Side-chain preferences of a nanobody modelled against a DUF1214 protein

The target was a DUF1214 domain-containing protein from Nitrobacteraceae.

Target sequence: MTKIVFLATAALAWAGPALANAFDDCVLNKMAGVTSDAAAKAIKEACLRKNSVVIDEGDLRGLRIVGGGYGRYGISNTAGFTAEVKNDTGYIVTEITFGIVIADGQPEYFRVDNFLYQEPGVIYTGLPPDPTVSMRIDPGRSHKFQFSVDRPEIDKKKKWNWFIAGAKGIVTR

Starting nanobody, numbered sequentially along the chain: DVQLQASGGGSVQAGGSLRLSCVASQNISSLYGMGWYRQVPGSQRERVALIARDLTDYAGSVEGRFTISRDNAKNSIYLQMNNLKPEDSAVYYCRADSEGDYWGQGTQVTVSS

Here is the predicted structure of the unmutated complex.
Amino acid sequence: MTKIVFLATAALAWAGPALANAFDDCVLNKMAGVTSDAAAKAIKEACLRKNSVVIDEGDLRGLRIVGGGYGRYGISNTAGFTAEVKNDTGYIVTEITFGIVIADGQPEYFRVDNFLYQEPGVIYTGLPPDPTVSMRIDPGRSHKFQFSVDRPEIDKKKKWNWFIAGAKGIVTR
Amino acid sequence: DVQLQASGGGSVQAGGSLRLSCVASQNISSLYGMGWYRQVPGSQRERVALIARDLTDYAGSVEGRFTISRDNAKNSIYLQMNNLKPEDSAVYYCRADSEGDYWGQGTQVTVSS
């Protein structure tokens, strides 16, 4: 009888929380007694930031620019890039460093950790249910977002290119 | 703190070839990118070639003649320079990008008519 109980407990030990990762563990440990939406949001943001690590070049190849470019966006007509990125890594991606090259110039690097997208002509009301949605790109997802960079040289039709120079994330697999 | 050592410069007649090498003190797979620049006295440094992940890019004046390549196992990048012209004469510098930017000491390339 006791040997059957051991096999059941061993199987239950390995069937721990789904999607076990450092972010989920951090939130679980720090959310006890929290009653404020603002405090809960701050804990989730801190847990994402604290548990992100640099993604090695080998794994970074799974993070790809699949669309976008330079232009104007939002109601303020902000100059910058719209990026569409496919995350085929085993990470929750929390930061991407883009390299931007204009004509024969030196590359410029932009660290992006806010993945907001403003759909043209859409006015957003209310807050998202999960405040970390714009702070991450989950494994297996394509994600479209924008970041502000004003480069009149691109408006004047100078050639340019871009690449993912680096990223940070939280291992899920 | 990345240290870079460039070599392979020298003198050659027009139409000749040279291969430059740049060895980094740390694993180049951890860098944002690397490249070759050149400078003639009295001028600004100009980028000649860039290698970053899958991206390579060349100055228009060298496209089709120069090739940048990378060997991660040797922590090195190379610049193969073919069909050299007198206007290619310059000091060539290797550069690496990460959270900061790092330059190697230059290597002189001289192309005579």
């Amino acid at each position: 009888m006791t040997k059957i109980v051991f096999l059941a407990t061993a199987a239950l030990a390995w069937a721990g929380p789904a999607l076990a990762n450092a972010f989920d563990d951090c939130v679980l440990n720090k959310m006890a007694g929290v009653t404020s939406d603002a405090a809960a949001k701050a804990i989730k943001e801190a847990c994402l930031r604290k548990n992100s690590v640099v993604i090695d070049e080998g794994d970074l190849r799974g993070l790809r620019i699949v669309g976008g470019g330079y232009g104007r966006y939002g109601i303020s007509n902000t100059a910058g890039f719209t990026a569409e990125v496919k995350n085929d890594t085993g990470y929750i991606v929390t930061e991407i460093t883009f390299g931007i090259v204009i004509a024969d110039g030196q590359p410029e690097y932009f660290r992006v950790d806010n993945f907001l997208y403003q759909e043209p002509g859409v006015i957003y009301t209310g807050l998202p249910p999960d405040p970390t949605v714009s702070m991450r790109i989950d494994p297996g997802r394509s994600h479209k977002f924008q970041f502000s960079v004003d480069r009149p040289e691109i408006d004047k039709k100078k050639k340019w290119n871009w690449f993912i120079a680096g990223a940070k994330g939280i291992v899920t697999r | 703190d990345v240290q870079l050592q460039a070599s392979g410069g020298g003198s050659v007649q027009a139409g000749g070839s040279l291969r430059l090498s740049c060895v980094a003190s740390q694993n180049i797979s951890s860098l944002y990118g690397m490249g070759w620049y050149r400078q003639v006295p009295g001028s600004q440094r100009e980028r000649v070639a860039l290698i970053a992940r899958d991206l390579t890019d060349y100055a228009g004046s060298v496209e089709g003649r120069f090739t940048i390549s990378r060997d991660n196992a040797k922590n090195s990048i190379y610049l193969q320079m073919n069909n050299l012209k007198p206007e290619d004469s310059a000091v060539y510098y290797c550069r690496a990008d990460s959270e900061g930017d790092y330059w190697g000491q230059g290597t002189q390339v001289t192309v005579s008519s």

All structures and binding effects described here were predicted by computation, and none was measured experimentally.

The first mutant, A52->R, replaced a small CDR2 residue that rested against F163 on a target strand. The calculation strongly disfavored it, and the starting design remained the current lead. No reliable binding pose emerged, probably because a long, charged arginine could not fit where a methyl group had met the aromatic ring.

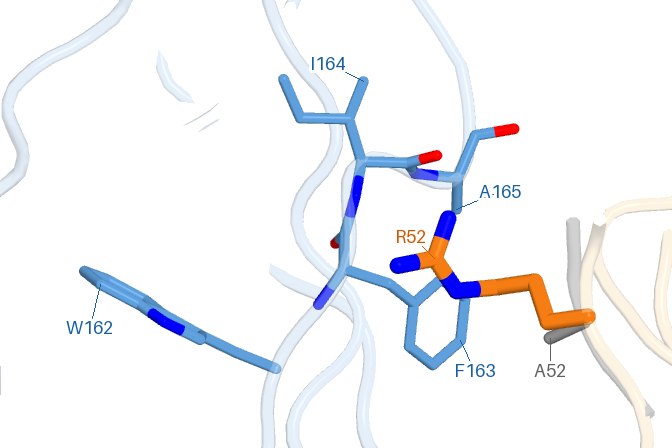
A52->R overlaid on the earlier pose, with the old side chain gray, the new one orange and target W162, F163, I164 and A165 blue. These views use one predicted model apiece and draw its polar contacts as dashes; the text follows the consensus of the predictions, so the two can differ.

S29->K + G33->D altered CDR1, where the serine lay against target E57 and the glycine grazed target Y109. The pair was predicted to destabilize the complex severely, and the nanobody could not be placed with confidence. Lysine might have suited the acidic E57, so crowding or burial of the aspartate seemed the likelier cause, although the swaps were not separated.

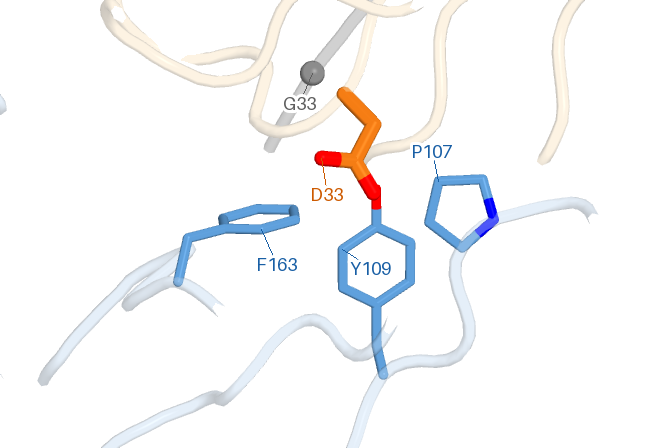
G33->D overlaid on the earlier pose, near target P107, Y109 and F163.

Y32->W exchanged a CDR1 aromatic that sat against the target strand residues T97, Y109 and A165. Strongly favored by the calculation, this mutant became the current lead. Tryptophan kept the same partners, and its larger ring system plausibly covered them more fully. A salt bridge also appeared between binder E99 and target R111.

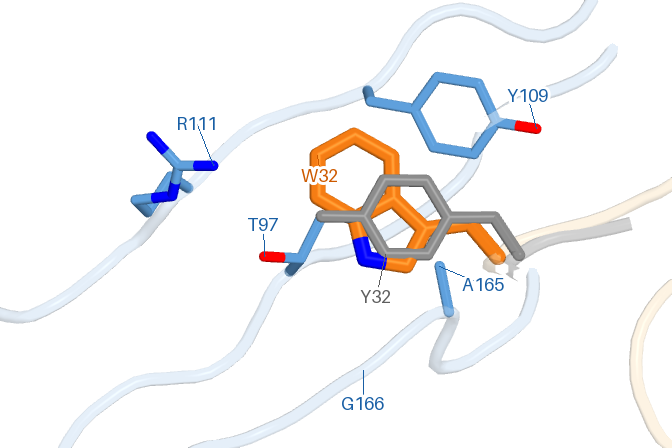
Y32->W among target T97, Y109, R111 and A165.

G33->A added a methyl group to the neighboring glycine, which only brushed target Y109. A large destabilization was predicted, and no dependable pose was found. That so small an addition mattered suggested either that there was no room for a side chain or that the backbone needed a conformation accessible mainly to glycine.

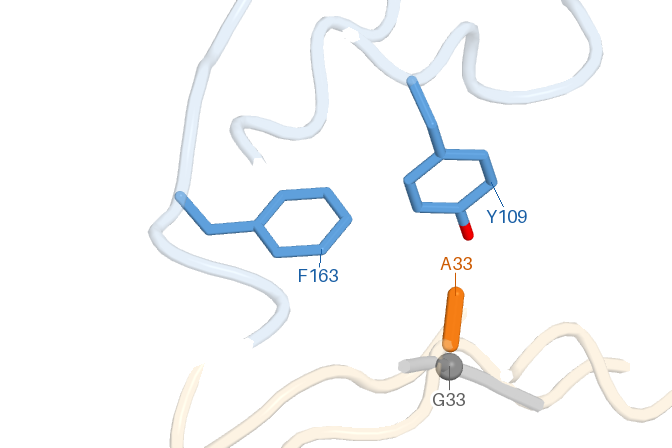
G33->A overlaid on the earlier pose, beside target Y109 and F163.

S29->Y put an aromatic ring in place of the serine contacting E57 on a target helix. The calculation disfavored the swap. Tyrosine still met E57 but found no further partner, so its bulk may have been awkward beside the charged side chain.

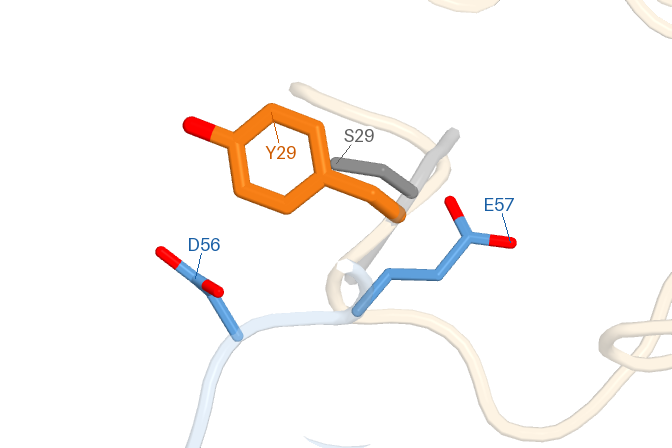
S29->Y beside target D56 and E57.

W32->Y + G33->A changed both the tryptophan covering target T97, Y109 and A165 and the glycine at the edge of Y109. This mutant was heavily disfavored relative to the current lead. It gave no credible pose, suggesting that a smaller ring at position 32 did not make room for the alanine.

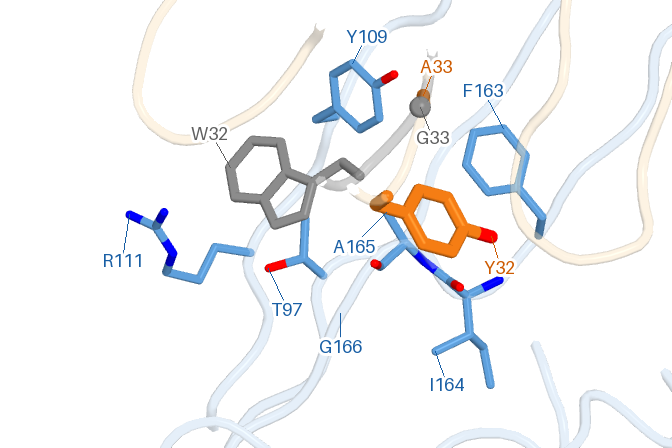
W32->Y + G33->A overlaid on the earlier pose, around target T97, Y109, F163 and A165.

S29->T + L55->F involved the serine next to target E57 and a CDR2 leucine lying on target N161 and F163. Together the swaps were predicted to stabilize the complex, and both entered the current lead. Each new residue kept its predecessor's partners. Binder L50 gained contact with target F163, and the backbone of binder G60 formed a hydrogen bond to target D104, while binder R47 lost its packing against D104. Aromatic packing between the new phenylalanine and F163 was a plausible benefit, but neither swap could be credited alone.

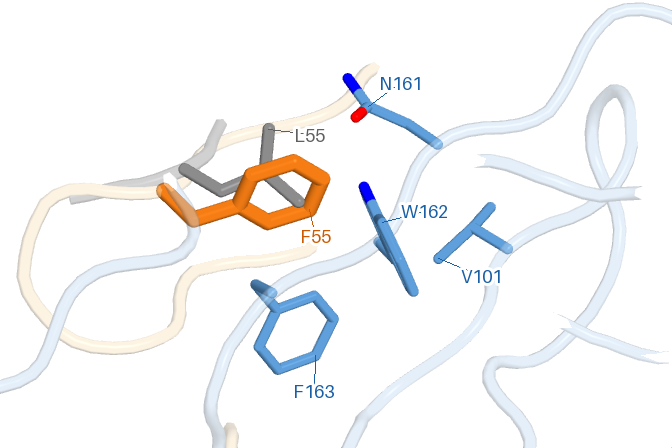
L55->F near target V101, N161, W162 and F163.

L31->F + F55->L enlarged a residue that skimmed target A165 and restored leucine against target N161 and F163. Predicted stability was essentially unchanged, so the current lead was kept. Binder F31 remained peripheral, and L55 retained both partners. Binder L50 lost target F163, binder R47 regained target D104, and binder R53 traded a hydrogen bond to the backbone of target I164 for a salt bridge with target E57. These shifts may have cancelled out.

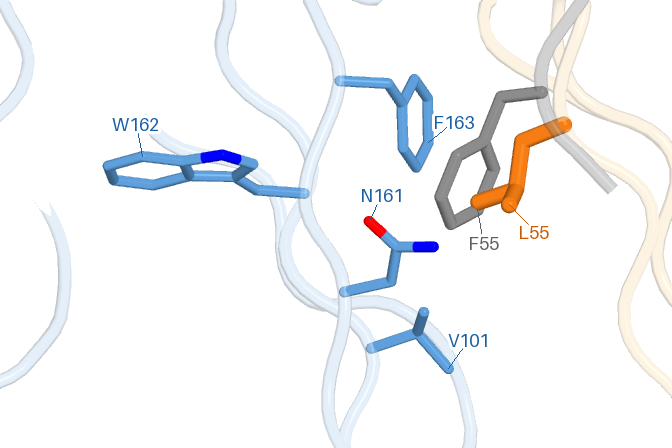
F55->L near target V101, N161, W162 and F163.

D57->R reversed the charge of a CDR2 residue in marginal contact with target V101 and A103. It was predicted to destabilize the complex greatly. Although arginine formed a hydrogen bond to target N161, binder R47 lost its bond to the backbone of target A103, and binder L50 and A59 parted from target F163 and D104, respectively. Accommodating the long side chain apparently disturbed its surroundings.

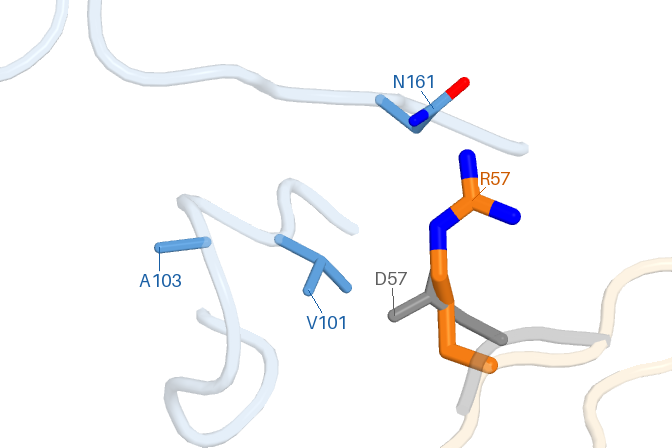
D57->R with target V101, A103 and N161.

G33->A + F55->L modified the glycine bordering target Y109 and the phenylalanine on target N161 and F163. The calculation disfavored the combination by a wide margin and settled on no convincing pose. Alanine was the likely cause, having had the same effect alone, whereas leucine had been tolerated in other designs.

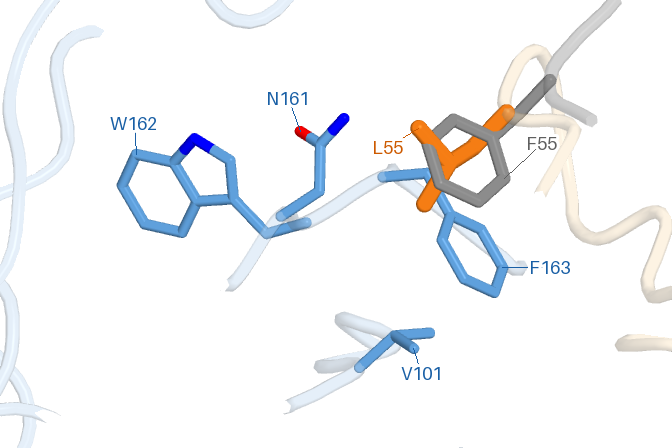
F55->L overlaid on the earlier pose, near target V101, N161 and F163.

Y58->F + D97->R replaced a tyrosine that lightly touched target D104 and a CDR3 aspartate that both packed against and hydrogen-bonded to target Y109. Severe destabilization was predicted, with the binding geometry left unresolved. Exchanging a short hydrogen-bond acceptor for a long cation probably mattered more than removing a peripheral hydroxyl, though this mutant could not distinguish the two.

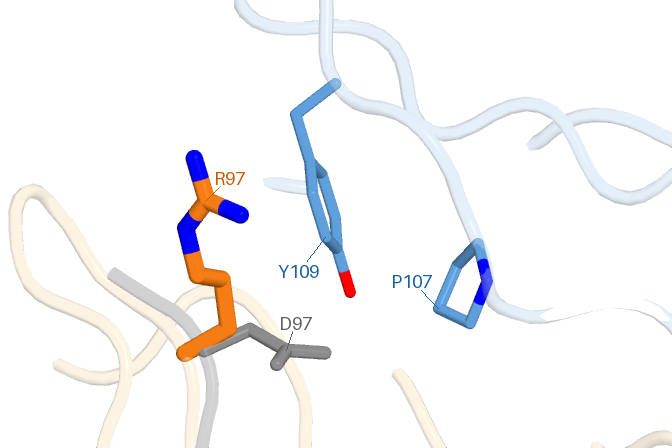
D97->R overlaid on the earlier pose, beside target P107 and Y109.

D57->F substituted a hydrophobic ring for the binder aspartate on the fringe of target V101 and A103. It was disfavored by the calculation. The ring reached target V101, N161 and F163, and binder R47 gained contact with target D104, but binder F55 lost N161 and binder A59 lost D104. The two phenylalanines may have competed for one surface.

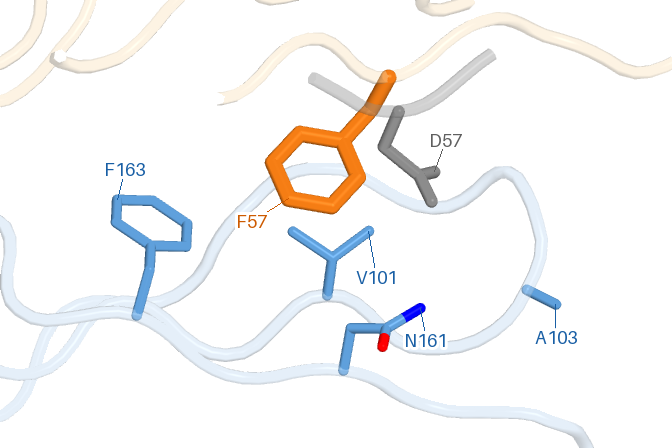
D57->F among target V101, A103, N161 and F163.

T56->I + D57->F combined the same swap near target V101 and A103 with one at a threonine lacking any persistent target contact. The pair was predicted to destabilize the complex. Isoleucine found no steady partner, while phenylalanine packed as before. Binder R53 gained a salt bridge with target E57, but the hydrogen bonds to the target backbone at A103 and I164 disappeared, as did the contact of binder L50 with target F163. New packing again seemed to cost existing interactions.

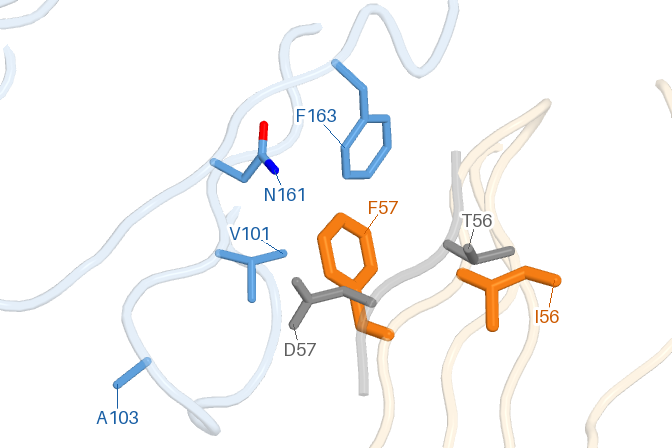
T56->I + D57->F with target V101, A103, N161 and F163.

G33->L introduced a branched side chain where glycine had just reached target Y109. The mutant was strongly disfavored and had no well-defined pose. Leucine thus behaved like alanine, pointing to a constraint of space or backbone shape.

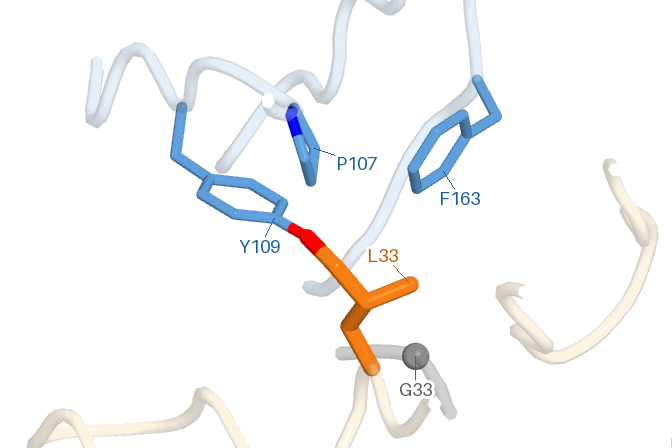
G33->L near target P107, Y109 and F163.

A59->G removed a CDR2 methyl group that leaned on the target loop residue D104. The calculation neither favored nor disfavored it, and the current lead stood. Glycine kept only a faint contact, but binder R47 now packed against D104, perhaps compensating.

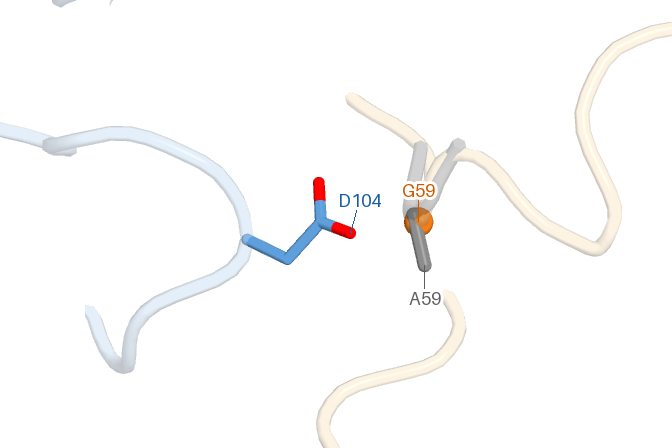
A59->G beside target D104.

D97->H exchanged the binder aspartate that was hydrogen-bonded to target Y109. This swap was predicted to destabilize the complex sharply. Histidine still lay against the tyrosine but made no hydrogen bond, which suggested that the carboxylate's role as an acceptor mattered more than contact alone.

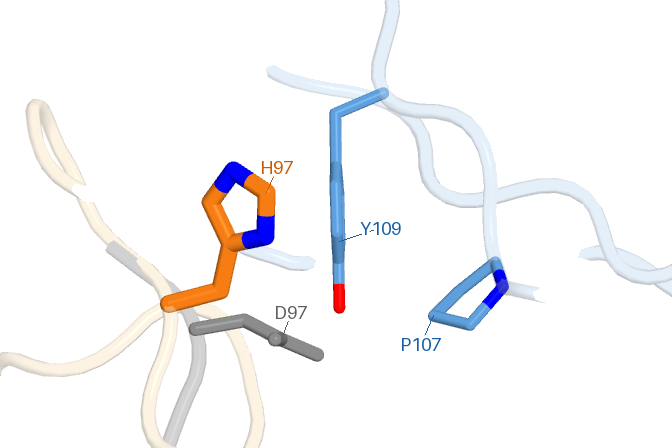
D97->H beside target P107 and Y109.

W32->Y, made alone, returned tyrosine to the site over target T97, Y109 and A165. The calculation heavily disfavored the reversion, supporting the value of the larger ring. No trustworthy pose remained, although the starting design had adopted one with tyrosine here, a difference the contacts did not explain.

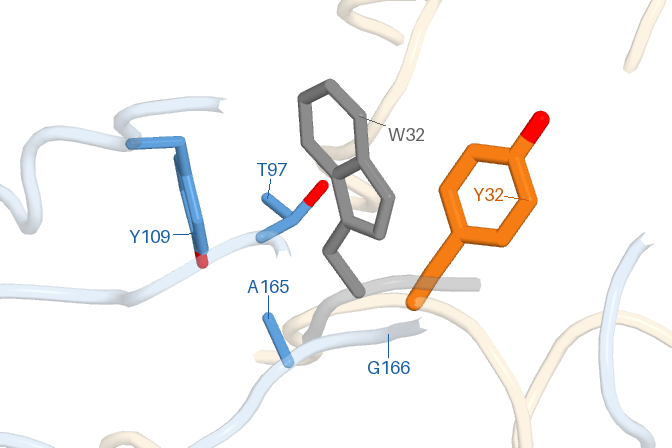
W32->Y overlaid on the earlier pose, among target T97, Y109, A165 and G166.

R53->D replaced a CDR2 arginine that lay along target E57 and L60 and hydrogen-bonded to the backbone of target I164. The complex was predicted to be greatly destabilized, and the nanobody's placement became uncertain. Aspartate was probably too short to span these partners and would have been repelled by E57.

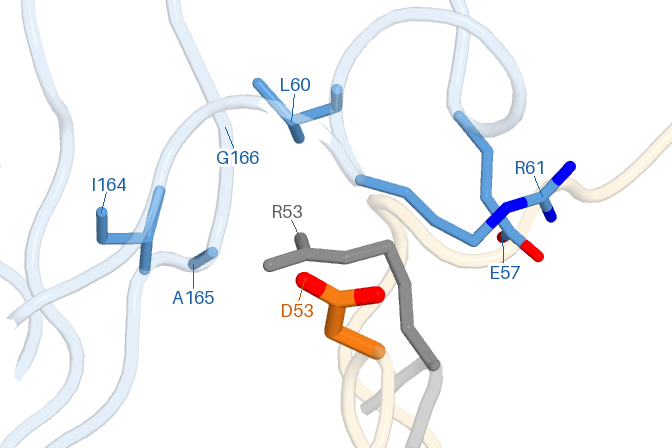
R53->D overlaid on the earlier pose, near target E57, L60, R61 and I164.

The best design overall carried S29->T + Y32->W + L55->F. It was strongly favored over the starting nanobody, and its interface was predicted with confidence.

Final sequence: DVQLQASGGGSVQAGGSLRLSCVASQNITSLWGMGWYRQVPGSQRERVALIARDFTDYAGSVEGRFTISRDNAKNSIYLQMNNLKPEDSAVYYCRADSEGDYWGQGTQVTVSS

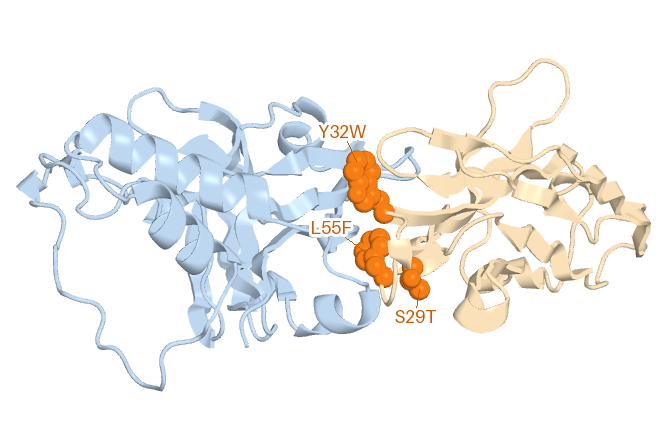
The final complex, with the target pale blue, the binder pale orange and the side chains differing from the start as orange spheres.

Taken together, the predictions favored a binder that covered the target's strands with nonpolar side chains and surrounded them with matched polar groups. The clearest preferences were tryptophan at binder position 32, over target T97, Y109 and A165, glycine at position 33, and aspartate at position 97 to hydrogen-bond with Y109. Target F163 was enclosed by binder L50, a small A52 and a hydrophobic residue at position 55. Phenylalanine there was favored jointly with a compact threonine at position 29, although leucine did about as well when accompanied by binder F31.

At the target helix, the predictions favored keeping binder R53 near E57 and L60. Other contacts in the final model were never varied directly: binder R70 and N72 with target E57, binder E99 with target R111, and binder Y37, R47, G60 and R95 with the target loop from A103 to Q106. The binder changes to avoid, on these calculations, were a side chain at position 33, arginine at 52, an acid at 53, tyrosine at 29, loss of the hydrogen bond at 97, and bulky replacements for D57, which made new contacts while displacing established ones.